# Side-chain variants of a nanobody against a Eubacteriales cytosolic protein

The target, a cytosolic protein from Eubacteriales or possibly one domain of it: MTHSSVGDFTYNPKTGAVSKMKGGGHGQANIEFLEANGLEYNIVKVYDNGVRIGNIPDHKVKAKRTGTNQSWFPESWSESDIAKAGAYIGNLLENVNAADGVTVFGNYNGVRVGVIRTNGRISTIFPDAASQP

The starting binder, a 123-residue nanobody (VHH): QLQLVETGGGLVKPGGSLRLSCVVSGFIKRYALLAWVRQAPGKELEWVSSIRLSTGPTYYEDSVKGRFTISTDNAKNTLYLQMSSLKPEDTAVYYCARGTSKSTDDLRLNPHWGQGTQVTVSS

In silico complex, binder last:
Amino acid sequence: MTHSSVGDFTYNPKTGAVSKMKGGGHGQANIEFLEANGLEYNIVKVYDNGVRIGNIPDHKVKAKRTGTNQSWFPESWSESDIAKAGAYIGNLLENVNAADGVTVFGNYNGVRVGVIRTNGRISTIFPDAASQP
Amino acid sequence: QLQLVETGGGLVKPGGSLRLSCVVSGFIKRYALLAWVRQAPGKELEWVSSIRLSTGPTYYEDSVKGRFTISTDNAKNTLYLQMSSLKPEDTAVYYCARGTSKSTDDLRLNPHWGQGTQVTVSS
């Protein structure tokens, strides 16, 4: 399960039922997972380029439960598109030497994309919730 | 509209086996949790087993672990429960359900139940 696309969740270890969202989840597949498992999400704004921002009330991170701190790539973006965006942005000359945990940004196919490395590898890819072209 | 139809129940002696089927009419969402629940005479509903589609994990209530196997056939939109080493305490009406975070925690809240299939384990 891809962190940046579907996202990460906690589960009841006995029954397998989804409890809360933990993180990631910036693709359309996240919304599919939320709907399939009865978790709420609220889209508060849709940018002209199709990036959606909002919140997930059943998120483990308090800041993601209200407001606009959760972002989703445009609905048409596949998991592959998200991965390609991350690779492109993370490997730009100005970004390639960023330390682990540092967010770097760039534009890919009309979307402002944030990228974070963990253990030297691209780990988190998300659309910027605060600014889009 | 989602509809669930259980079949395969019957009368079986202790130690016997049965396979329950649940045919799902309508579209099964990727990532859905499907479940078997049961209700014995005079008892509350009891969760038995779950399976999550696409990712595949299975879950079992302790009293059925090692005896029951949950599975799916996505081509036929069918959920199965293979029951073996059946005991009189397995006697119940068995239902299949689509689980959500809330309906798995409180089985009475589940909006998507089948009509049930009776399993009777008796000499």

All structures and binding effects described here were predicted, and none was measured. Numbering runs sequentially along each chain and follows no antibody scheme. Residues belong to the binder unless marked as the target's.

## The site

The nanobody covered two main patches. One was a target loop spanning N12 to V18, next to target Y11 in a strand. It was met by L33 of CDR1, framework W47, S50, R52 and Y59 of CDR2, and T104 of CDR3.

The other was a helical surface ending at target N37, where Y31, R52, T100 and S101 converged. Nearby, K29 rested on target A36 and R30 formed a salt bridge with target E32.

Each design was compared with the reference, meaning the best design so far, beginning with the starting nanobody.

## R52Q

In the case of R52Q, affinity was predicted to fall sharply. The arginine had leaned on target Y11 and hydrogen-bonded to both target N37 and the backbone of target G16, linking the two patches. The glutamine design could not be placed reliably. A shorter, neutral side chain probably could not span the same partners.

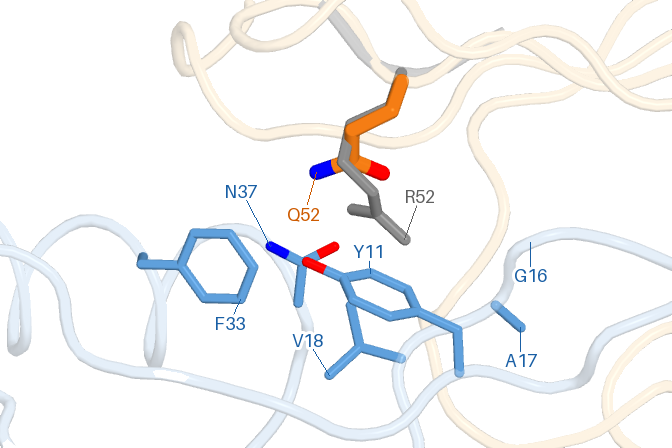
R52Q, with the old side chain in gray, the new one in orange, and target residues including Y11, G16 and N37 in blue. Throughout, dashed lines are the polar contacts of just the one model drawn; some don't hold up in repeat predictions, and the text doesn't count them.

## Y59A

Y59A was flagged as probably binding far more loosely than the reference. The tyrosine had lain across target K14, T15 and G16, whereas alanine reached only target T15. T100 also lost its packing against target N37 and G38. The ring seemed to supply a broad surface that a methyl group could not replace.

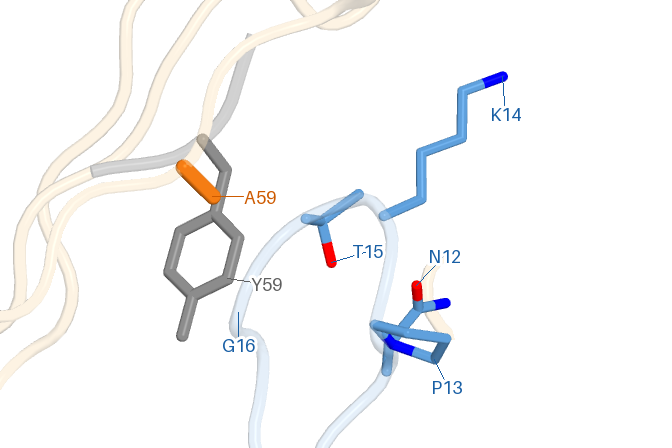
Y59A beside target residues N12 to G16.

## S50H

Set against the reference, S50H was predicted to be far worse. The serine had hydrogen-bonded to the backbone of target T15, and histidine gave no dependable bound structure. Its ring was probably too large for a position so close to the target's main chain.

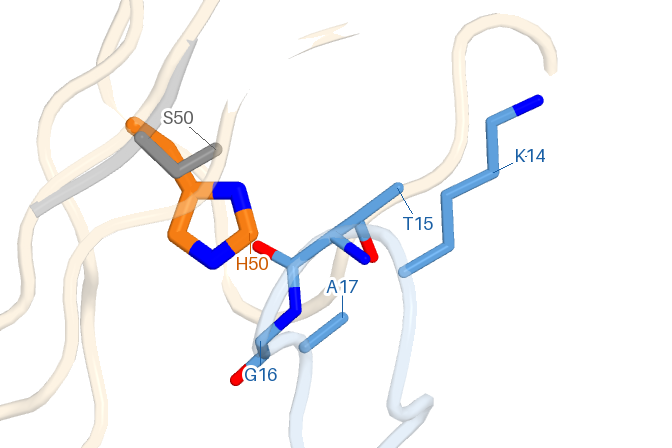
S50H laid onto the earlier design's pose, with target K14, T15, G16 and A17.

## S50F

With S50F, modelled binding weakened greatly. Phenylalanine had no hydroxyl to offer the backbone of target T15, and again no convincing complex emerged. A polar and a nonpolar ring had fared alike, suggesting crowding, loss of the serine's hydrogen bond, or both.

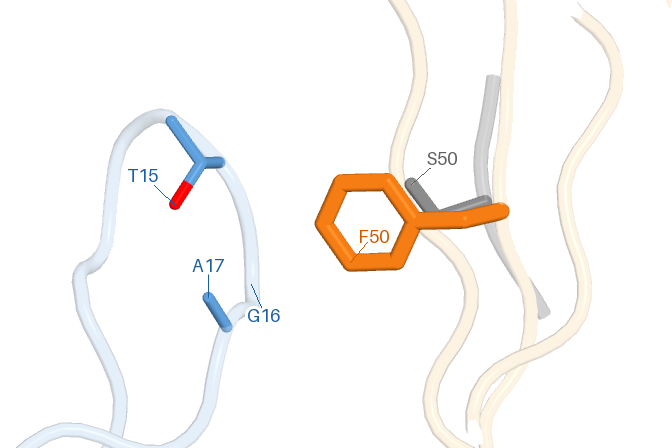
S50F beside target T15, G16 and A17.

## T104S

T104S: essentially no change in predicted binding. Threonine had packed against target T15 and A17, while serine met target N12 instead, and T100 lost its packing with target N37 and G38. These CDR3 contacts could apparently rearrange at little cost. The reference kept T104.

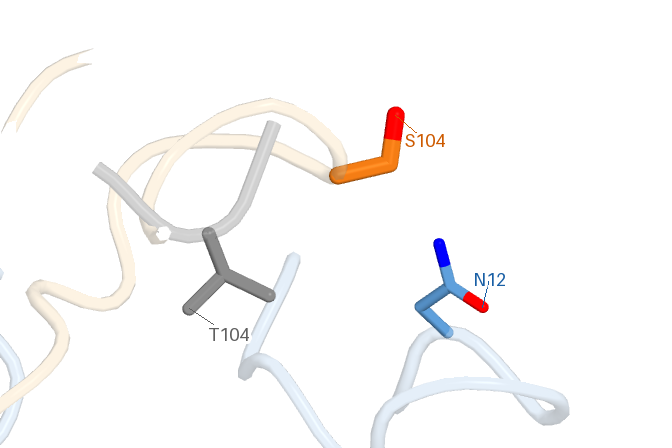
T104S near target N12, with the old binder laid onto the new pose.

## K29S

For K29S, affinity was expected to increase. Lysine had rested on target A36, whereas serine only grazed target E32 and A36. Elsewhere, S101 gained a hydrogen bond to the backbone of target V18, and T100 lost contact with target G38. A smaller residue beside the helix may have let the binder settle more comfortably. This design became the reference, carrying K29S forward.

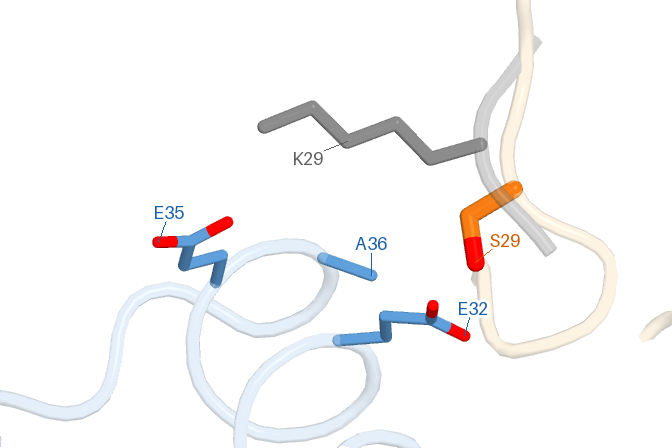
K29S beside target E32, E35 and A36.

## T100Q

T100Q was marked as probably looser than the new reference. Threonine had packed against target N37, but glutamine sat against target G38, and the bond from S101 to target V18 disappeared. The longer side chain may have shifted CDR3 at the end of the target helix.

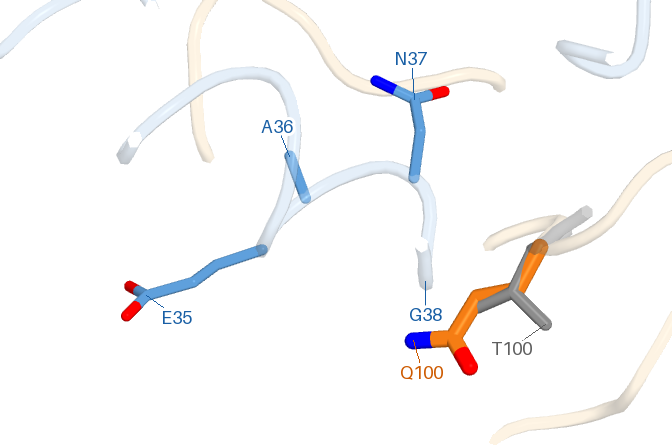
T100Q beside target residues E35 to G38.

## R52V

Compared with the reference, R52V was computed to be far worse. Valine touched target F33 but gave up the arginine's contacts with target Y11, G16 and N37. R98 gained a hydrogen bond to the backbone of target A36, while S101 lost its bond to target V18. As with glutamine, the likely problem was the loss of arginine's reach and multiple hydrogen-bond donors.

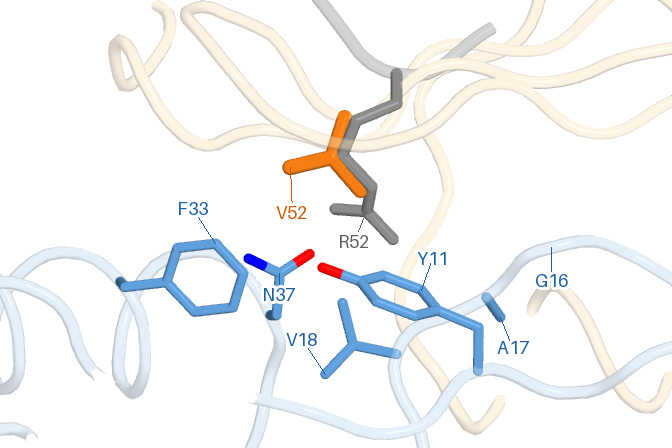
R52V among target residues including Y11, G16, F33 and N37.

## T100Y

With T100Y, predicted binding weakened. Despite its size, tyrosine only brushed target residues E35 to G38, where threonine had packed against target N37. The bond from S101 to target V18 was lost too. Both larger replacements thus suggested that a compact residue suited this spot.

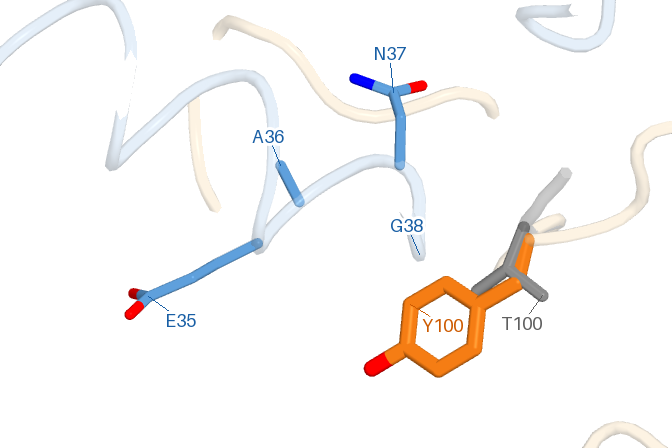
T100Y beside target E35, A36, N37 and G38.

## S29T

S29T: a poorer binder in the prediction. One added methyl group restored packing against target A36, and S101 lost its bond to target V18. Lysine and threonine both pressed on that alanine and both ranked below serine, so more contact here seemed to hinder the overall fit.

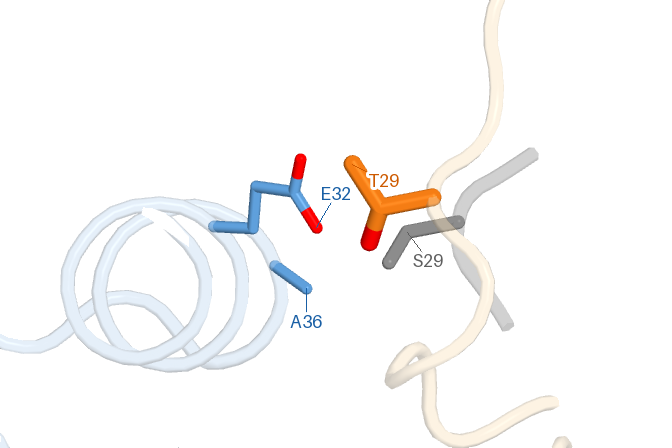
S29T beside target E32 and A36.

## L33K

In the case of L33K, affinity was predicted to drop steeply. Leucine had covered target G16 and A17, and the lysine design had no reliable placement. Those small target residues offered no countercharge, so burying a lysine against them would probably have been costly.

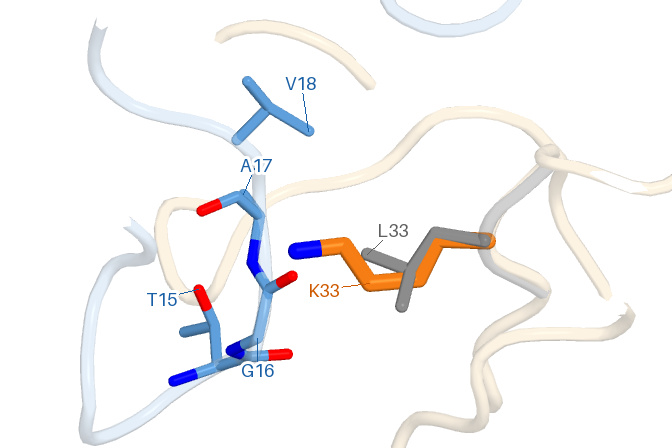
L33K laid onto the earlier design's pose, with target residues T15 to V18.

## T104Q

T104Q was rated as probably indistinguishable from the reference. Glutamine packed against target A17, just as threonine did in the reference. Together with the serine design, this suggested room for neutral polar side chains of different lengths. T104 was retained.

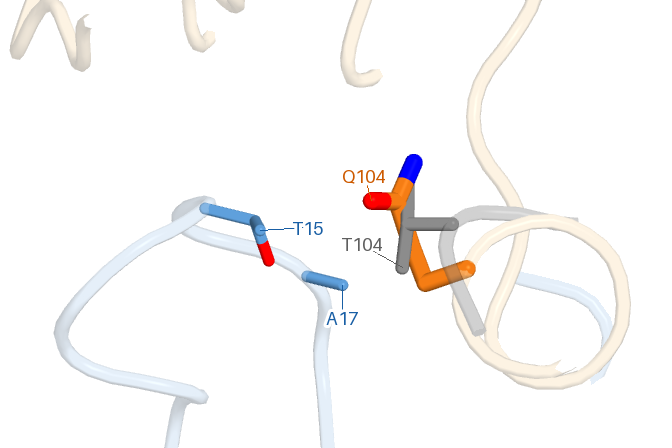
T104Q beside target T15 and A17.

## Y59S

Relative to the reference, Y59S was modelled as far worse. Serine kept contact with target T15 but not with target K14 or G16, and S101 lost its bond to target V18. A hydroxyl without the ring appeared to be no substitute for tyrosine.

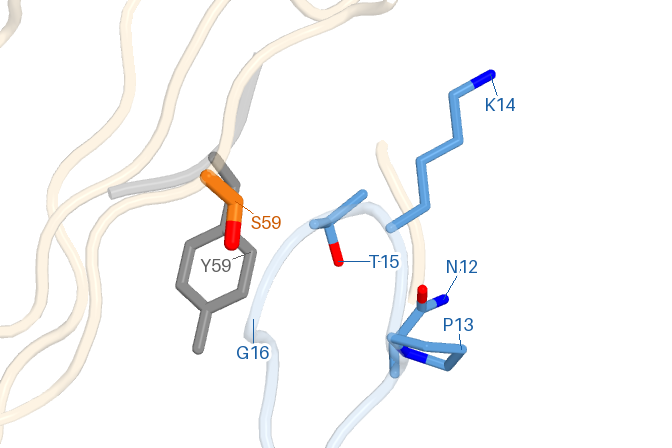
Y59S beside target residues N12 to G16.

## R98K

With R98K, predicted binding held steady. This CDR3 arginine had only skimmed target A36, whereas lysine hydrogen-bonded to its backbone. T100 also regained packing with target G38, and T104 with target T15. The added contacts brought no clear benefit, and the reference kept R98.

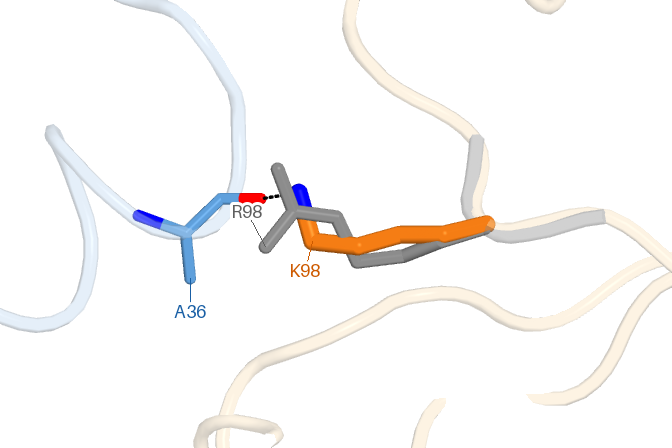
R98K beside target A36.

## S54D

S54D: a better binder in the prediction. This CDR2 serine had made no consistent contact with the target, and aspartate only lightly touched target F33, so the contacts did not explain the gain. The design became the reference, now carrying K29S+S54D.

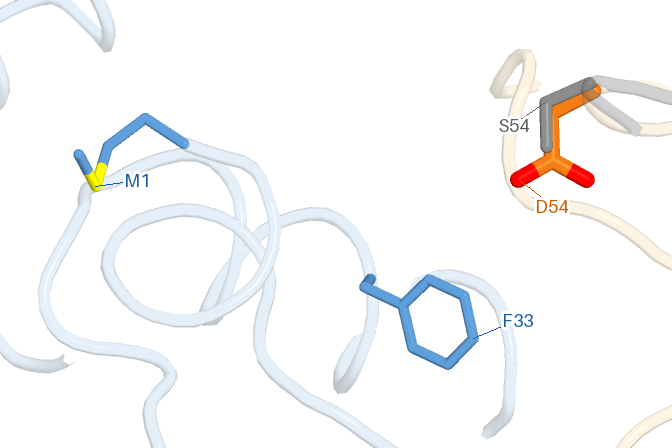
S54D near target M1 and F33.

## Y59N

For Y59N, affinity was expected to decrease greatly. In the reference, tyrosine covered target P13, K14, T15 and G16. Asparagine packed against target K14 and T15 and hydrogen-bonded to the backbones of target P13 and K14. Those new bonds apparently could not repay the loss of the broad aromatic surface.

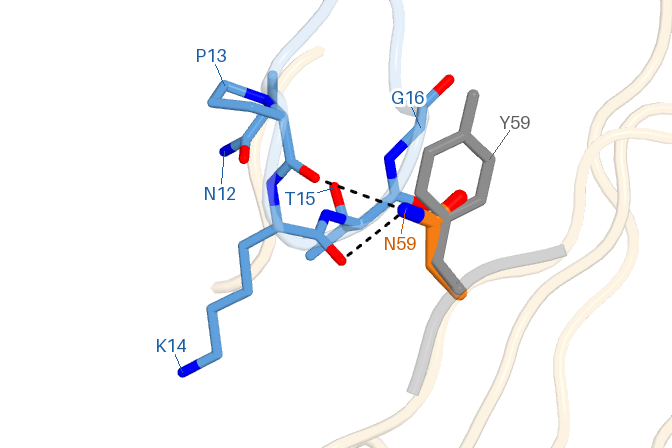
Y59N beside target N12, P13, K14, T15 and G16.

## The best design: K29S+S54D

The highest-ranked design carried K29S+S54D. It was predicted to bind far better than the starting nanobody, and its interface was modelled with confidence.

Its sequence: QLQLVETGGGLVKPGGSLRLSCVVSGFISRYALLAWVRQAPGKELEWVSSIRLDTGPTYYEDSVKGRFTISTDNAKNTLYLQMSSLKPEDTAVYYCARGTSKSTDDLRLNPHWGQGTQVTVSS

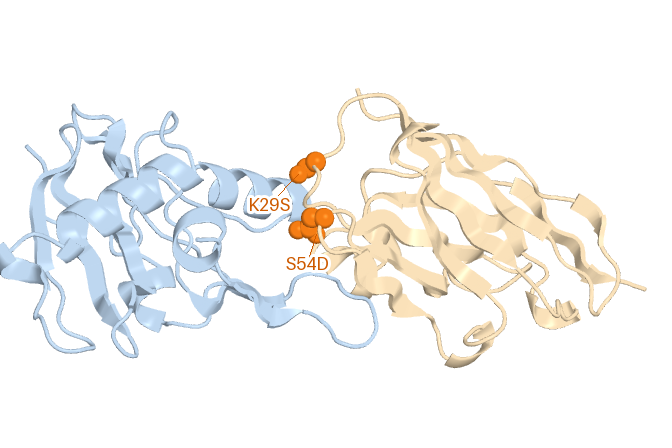
The whole final complex, with the target in pale blue, the binder in pale orange, and the K29S+S54D side chains as orange spheres.

## What this target wants from a binder

The predictions favored a close fit to the target loop around T15 and G16, carried by four binder positions. These called for a broad aromatic ring at 59, a small hydrogen-bonding serine at 50, a nonpolar leucine at 33, and an arginine at 52 long enough to link loop and helix. Every replacement tried at these positions brought a large predicted loss. Y31, W47 and S101 also contacted the target in the final model, but none was varied.

Around that core, the predictions preferred serine at 29, aspartate at 54 and a compact threonine at 100. They tolerated serine or glutamine at 104 and lysine at 98. The bond from S101 to target V18 vanished in several poorer designs, yet it was not among the final complex's main contacts, so its importance remained uncertain.

The predicted liabilities were smaller residues at 52 or 59, rings at 50, a positive charge at 33, and extra bulk at 29 or 100. Added contacts alone were a poor guide, since new packing or hydrogen bonds also appeared in designs that ranked the same or worse.